# Antibody Fv mutants against sporulation protein YabP

The target is sporulation protein YabP from Anoxybacter fermentans: MSSFEHKGENHEFTLTNRKYLSMSGVKEVISYNEHQIHLETVQGSCLVKGNGLNIQHLNLENGKLVVEGEISTIDYNVSGGRGFINRIFK

The starting Fv, numbered sequentially along each chain, is: VH: EVQLQQSGPGLVKPSQTLSLTCAISGDSITSGNADWNWIRQSPSRGLEWLGRTSPYSSGRNDYAVSVKSRITINPDTSKNQFSLQLNSVTPEDTAVYYCARLGSIIDGRTLSKVIDVWGQGTMVTVSS VL: QAVVTQPASVSGSPGQSITISCTGTSSDVEDLEFVSWYQQHPGKAPKLIIYEVSKRPSGISYRFSGSKSGNTASLTISGLQAEDEANYYCSSYFGGISFGGGTKVTVL

Computed backbone of the complex, before any changes:
Amino acid sequence: MSSFEHKGENHEFTLTNRKYLSMSGVKEVISYNEHQIHLETVQGSCLVKGNGLNIQHLNLENGKLVVEGEISTIDYNVSGGRGFINRIFK
Amino acid sequence: EVQLQQSGPGLVKPSQTLSLTCAISGDSITSGNADWNWIRQSPSRGLEWLGRTSPYSSGRNDYAVSVKSRITINPDTSKNQFSLQLNSVTPEDTAVYYCARLGSIIDGRTLSKVIDVWGQGTMVTVSS
Amino acid sequence: QAVVTQPASVSGSPGQSITISCTGTSSDVEDLEFVSWYQQHPGKAPKLIIYEVSKRPSGISYRFSGSKSGNTASLTISGLQAEDEANYYCSSYFGGISFGGGTKVTVL
């Protein structure tokens, strides 16, 4: 049985009442508007969809993000290299 | 320079509605990433957040659970103002009321929402 | 359900350093990652002095510093001066704004 020894960022999130999203392990915000937030995380690209999305806090030095709004989708099946619009439907 | 100027009566009778207005200068009420808040302060409860209006893009109001059934915060974009209405007041609603901007501070790798501007405060006494 | 607590008062002599604590009251929650501190003199509105734990907005004296360890954020005032006598509030943000109960600083 191998053990996993991690020293560094984990990627976790808590979604409260689909209104408040707290997330760790964020490397970059690729794009952002009130309907979508496209992120690079230590566990890959992530697309957050919803309505009235607003970044309340972002600190890329420690990888912390807090989003408020009406959140409908958190999707890791996205590509990070091109515009996220072209990848939303895959 | 952003400034918040409050107006409204300082004496309200029990069971009536407390109404205050906050006028914004140096910023637009619809500016992106700013929320417009009401906060009150009393000796017994200290600083207490009451709620906010967020008139950017989709518009949203959020209210503290303690007052949610009695509070309304309305933006007036044509006058660049926002208001507080607190219904059915009691002497426990006696406080100094502040309007406040929750703005954004951005430095290259961080974005933080902070209360960076406060109105002058309005003492409201609820008494017969 | 209080989010943060503060001591009621702290005192110090001119030139000393003092520290005000702000302790989360629930589990190890991340809301202390974005703590802010406000200074309020009598009869005046509060004024932002520290945000995001340790950052100073423009115009705030370097004598004010902030830090965090575990579930406690701290405001330190070094080189204490008479004008530092005021009430100090920590705040946190998660779905709304929570304020600590405030700490009165007295300069002896």

All structures and outcomes here are computed predictions that no experiment has checked.

## VH CDR3 and neighbouring loops

Carrying VH Arg109Phe + Leu111Val + Lys113Leu, the Fv is predicted to be a weaker binder than the starting design. The original residues form backbone hydrogen bonds with target Leu60, Leu58 and Gln56, respectively, laying CDR3 along a target strand. The mutant has no reliable pose, suggesting that side chains matter even where backbones pair.

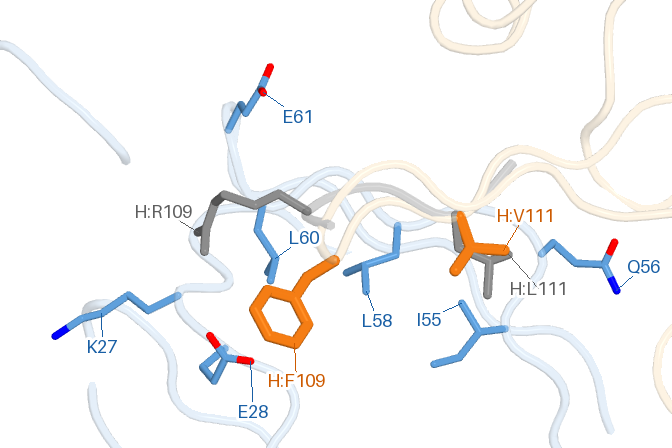
VH Arg109Phe + Leu111Val are overlaid on the earlier pose, old side chains gray and new ones orange, with target residues including Leu58 and Leu60 in blue. Each close-up shows one of several predicted models, with close polar atoms joined by dashes; some don't hold up in repeat predictions, and the text doesn't count them.

With VL Pro57Leu + Gly95Leu + Gly96Tyr, the Fv is expected to attach about as firmly as the starting design, which is retained. VL Leu95 trades glycine's backbone hydrogen bond to target Tyr20 for packing against Thr16 and Tyr20. VL Tyr96 only grazes target Lys19, and VL position 57 has no stable contact in either form.

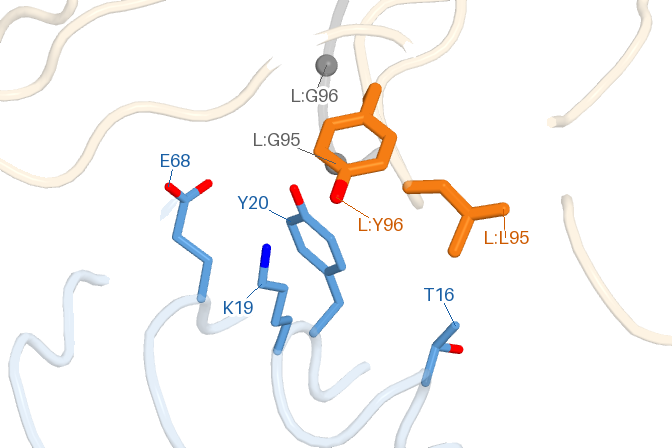
VL Gly95Leu + Gly96Tyr appear with target Thr16, Lys19, Tyr20 and Glu68.

Modelling places VH Asp35Asn + Tyr56Arg + Arg109Lys below the starting design. Originally, VH Asp35 and Tyr56 only brush target Gln56 and Asn54, respectively, while VH Arg109 rests against target Leu60. Although lysine preserves the charge at 109, the mutant cannot be placed reliably, and no single mutation can be blamed.

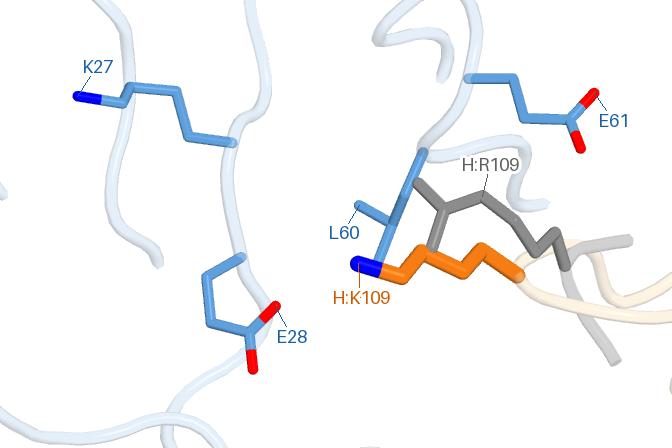
VH Arg109Lys appears with target Lys27, Glu28, Leu60 and Glu61.

Predicted binding after VH Arg109Tyr + VL Glu30Asp + VL Glu52Thr is far worse than at the start. VL Glu30 has no stable contact, but VL Glu52 hydrogen-bonds to target Asn59, which a shorter threonine may not reach. Replacing the arginine beside target Leu60 may also hurt, though the uncertain pose leaves both explanations open.

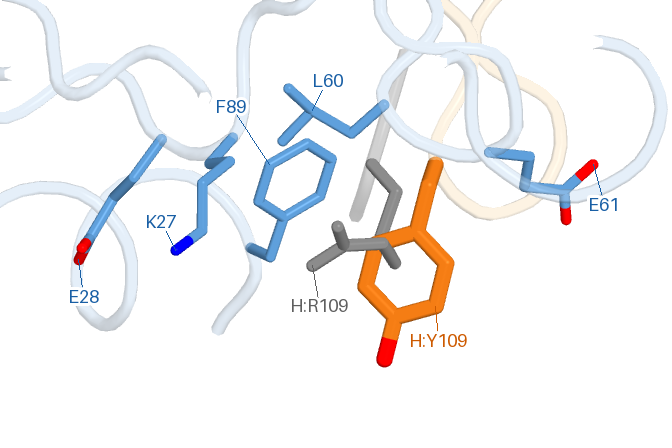
VH Arg109Tyr appears with target Glu28, Leu60, Glu61 and Phe89.

Carrying VH Asn33Gln + VH Leu111Asp + VL Phe34Leu, the Fv is predicted to be a far weaker binder, with no dependable pose. VH Asn33 has no lasting contact to lose. Aspartate, however, puts a charge where VH Leu111 pairs with hydrophobic target Leu58, and VL Leu34 lacks the ring that lay against target His57 and Val66. Either change could be costly.

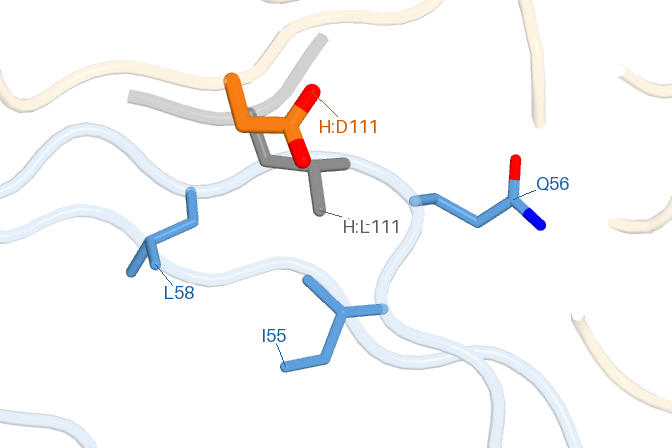
VH Leu111Asp appears with target Ile55, Gln56 and Leu58.

With VH Tyr56Ser + Leu111His + Ser112Gly, the Fv is expected to attach less firmly, so the starting design remains the best so far. VH Tyr56 and Ser112 make only marginal contacts beforehand, and the mutant's pose is unresolved. A more polar residue at 111 beside a flexible glycine may loosen the pairing with target Leu58.

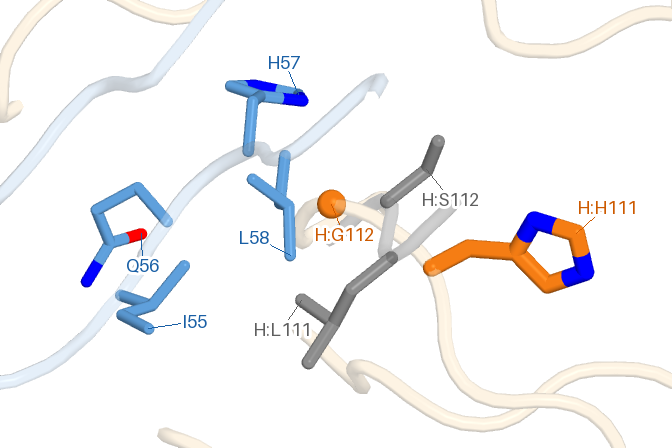
VH Leu111His + Ser112Gly are overlaid on the earlier pose beside target Ile55, Gln56, His57 and Leu58.

## The VL loops and the target sheet

Modelling places VL Asp31Ala above the starting design, making this mutant the best design so far. Neither side chain at this CDR1 position contacts the target steadily, although VL Glu52 now rests against target His57. The effect appears indirect, and the contacts do not clearly explain it.

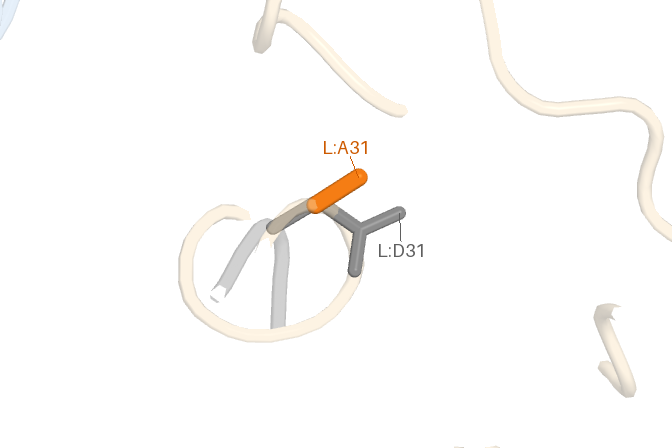
VL Asp31Ala is shown with no target residue close enough to draw.

Predicted binding after VL Phe94Tyr is on par with the best design so far, and the mutation is not kept. The ring shifts its packing from target Val66 to Tyr20, while VH Ser58 gains a hydrogen bond to target Glu34. Either aromatic residue seems acceptable here.

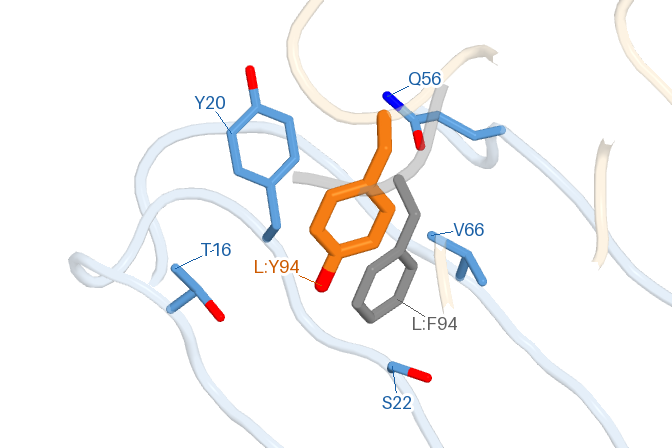
VL Phe94Tyr appears with target Thr16, Tyr20 and Val66.

Carrying VH Leu102Lys + VL Phe34Tyr + VL Gly95Leu, the Fv is predicted to be a far stronger binder, and all three mutations are carried forward. VH Lys102 hydrogen-bonds to target Gln56, where leucine had no stable contact. VL Tyr34 keeps a ring against target His57 and Val66, and VL Leu95 covers target Thr16 and Tyr20, where glycine only grazed Tyr20.

Elsewhere, VH Arg60 gains a salt bridge to target Glu70 and VH Lys113 a hydrogen bond to target Asn54, while VL Glu52 loses its packing against target His57. Lysine's long reach and donor group plausibly help, but no mutation is isolated, and VL Gly95Leu appeared earlier in a neutral combination.

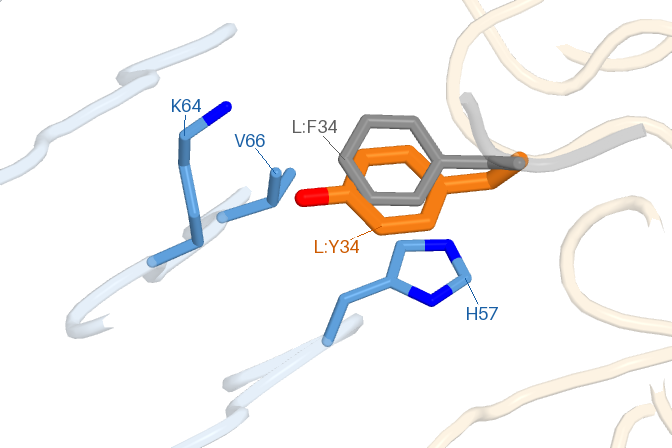
VL Phe34Tyr appears with target His57, Lys64 and Val66.

## VH CDR2 and the surroundings of target His57

Modelling places VH Ser58Gly + VH Arg60Lys + VL Tyr93Arg below the best design so far. VH Gly58 loses a faint contact with target Glu34. VH Arg60 bridged to target Glu70, albeit near the like charge of Lys19, whereas lysine only skims Asn51, Gly52 and Glu70. VL Arg93 replaces tyrosine's light contacts with a hydrogen bond to the target Gln56 backbone, and VH Ser112 and VL Glu52 gain bonds to target His57. These additions apparently fail to compensate.

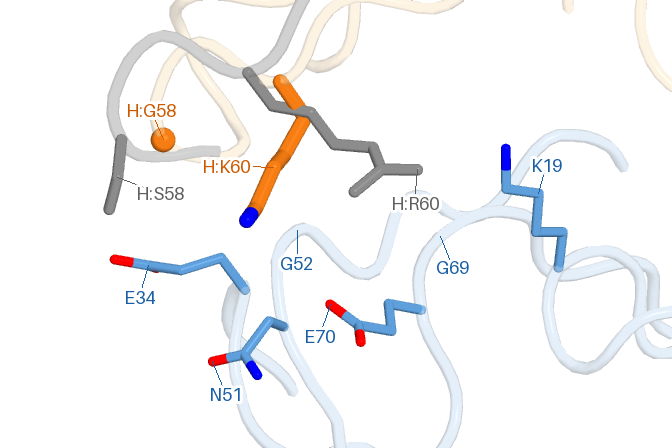
VH Ser58Gly + Arg60Lys appear with target Lys19, Glu34, Gly52 and Glu70.

With VH Ser57Arg, the Fv is expected to attach with about equal firmness, and serine stays. Where serine brushed target Glu34 and Gly52, arginine bonds to the Gly52 backbone and lies against Gly52 and Asn54. VH CDR3 also gains contacts with target His57, Glu61 and Phe89. The cost of ordering a long side chain may offset these gains.

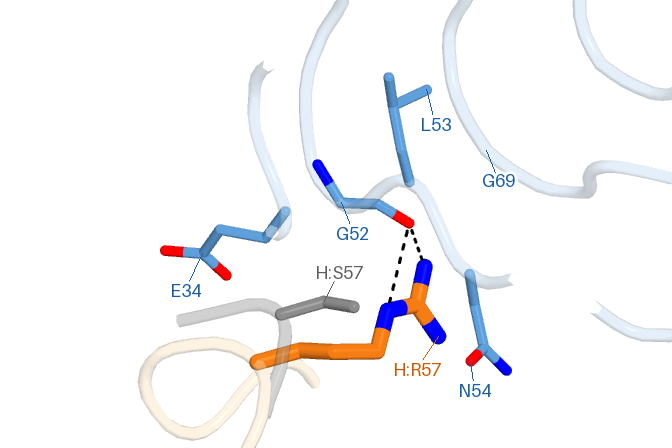
VH Ser57Arg appears with target Glu34, Gly52 and Asn54.

Predicted binding after VL Glu30Ser + Tyr34Asn + Phe94His is worse than that of the best design so far. VL Ser30 keeps the hydrogen bond that glutamate now makes to target Ser22, and VL His94 adds one to target Tyr20 while preserving the packing there. VL Asn34 retains target His57 but loses Val66, a plausible cost of replacing a ring with a small amide. The salt bridge from VH Arg60 to target Glu70 also disappears.

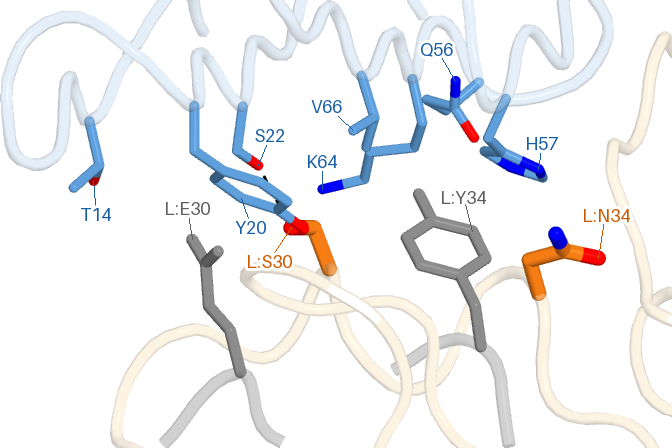
VL Glu30Ser + Tyr34Asn appear with target Ser22, His57 and Val66.

Carrying VH Ser57Gly, the Fv is predicted to bind much like the best design so far, which stands. Glycine keeps only a slight contact with target Glu34. VH Arg60 exchanges its salt bridge to target Glu70 for packing against Gly69, suggesting that this bridge is dispensable.

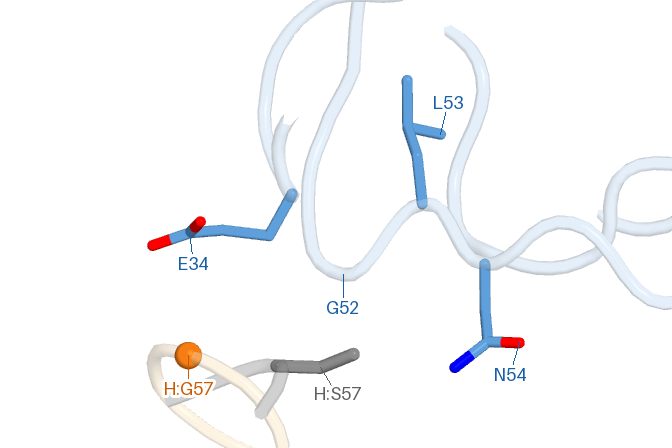
VH Ser57Gly appears with target Glu34, Gly52, Leu53 and Asn54.

With VH Arg52Gln + Tyr56Gln + Ser112Asp, the Fv is expected to attach more firmly and becomes the best design so far. VH Gln52 gives up a salt bridge to target Glu68, and VH Gln56 grazes only target Glu34, where tyrosine also brushed Leu53 and Asn54. VH Asp112 turns a marginal contact with target His57 into a hydrogen bond, while VH Arg60 moves from target Glu70 to Gly69 and the Gly52 backbone. A carboxylate suits histidine and may contribute, but its share cannot be separated.

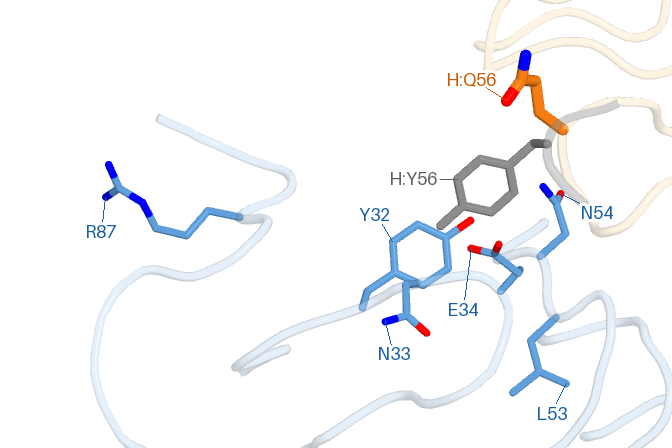
VH Tyr56Gln appears with target Glu34, Leu53 and Asn54.

## Around target Leu58 and Leu60

Modelling places VH Leu111Arg far below the best design so far. Leucine pairs with the target Leu58 backbone and nestles against Ile88, whereas the mutant has no trustworthy pose. This single mutation isolates the position and suggests that its hydrophobic surroundings reject a long, charged side chain.

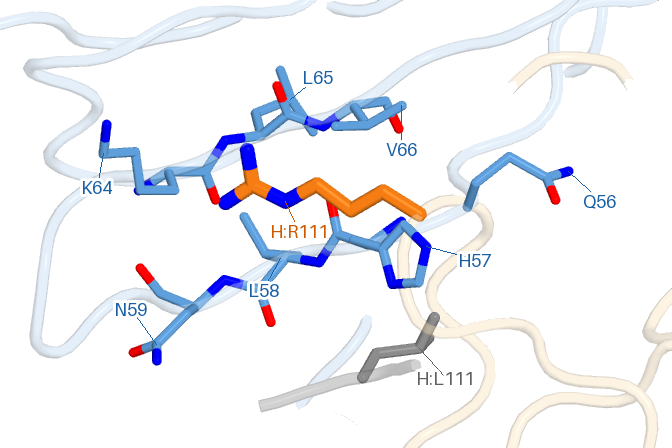
VH Leu111Arg is overlaid on the earlier pose beside target His57, Leu58 and Asn59.

Predicted binding after VH Ser58His + VH Arg109Trp + VL Gly96Arg is far worse than that of the best design so far. VH Ser58 and VL Gly96 touch the target only lightly, but VH Arg109 now forms a salt bridge with target Glu28 alongside its Leu60 contacts. Tryptophan cannot supply that charge, although without a reliable pose the other enlarged side chains remain possible causes.

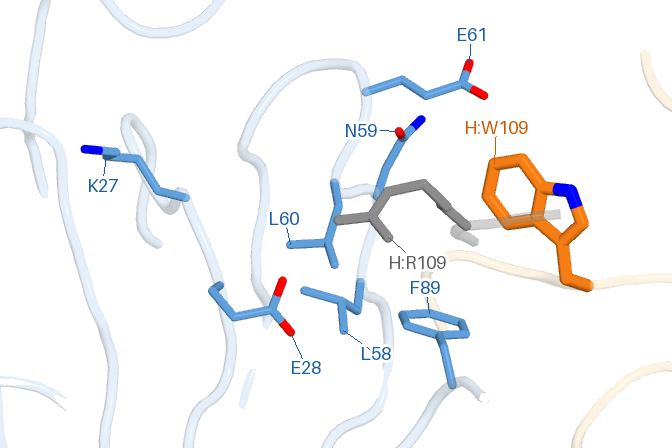
VH Arg109Trp is overlaid on the earlier pose beside target Glu28, Leu60 and Phe89.

## The whole interface

The overall best design carries VH Arg52Gln + Tyr56Gln + Leu102Lys + Ser112Asp and VL Asp31Ala + Phe34Tyr + Gly95Leu. It is predicted to bind far better than the starting design, through a confidently modelled interface.

Its sequence is: VH: EVQLQQSGPGLVKPSQTLSLTCAISGDSITSGNADWNWIRQSPSRGLEWLGQTSPQSSGRNDYAVSVKSRITINPDTSKNQFSLQLNSVTPEDTAVYYCARKGSIIDGRTLDKVIDVWGQGTMVTVSS VL: QAVVTQPASVSGSPGQSITISCTGTSSDVEALEYVSWYQQHPGKAPKLIIYEVSKRPSGISYRFSGSKSGNTASLTISGLQAEDEANYYCSSYFLGISFGGGTKVTVL

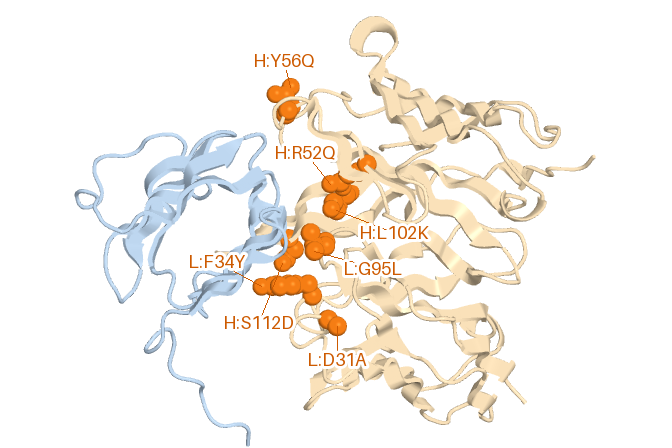
The final complex shows the target in pale blue and the Fv in pale orange, with side chains changed from the start as orange spheres.

The predictions favor a VH CDR3 whose Arg109, Leu111 and Lys113 pair with the backbone of target Leu60, Leu58 and Gln56. The clearest side-chain preference is for hydrophobic leucine at VH 111, beside target Ile88. With support only from combined mutations, they also favor arginine at VH 109 for target Glu28, a long donor at VH 102 for target Gln56, and an acceptor at VH 112 for target His57.

In VL, they favor a ring at 34 over target His57 and Val66, an aromatic residue at 94 and leucine at 95 against target Thr16 and Tyr20, and alanine over aspartate at 31. VH 57 tolerates very different sizes, and the salt bridges from VH Arg52 and Arg60 appear optional. The predictions argue against charge at VH 111, and against combinations that replace VH Arg109 or remove the ring at VL 34.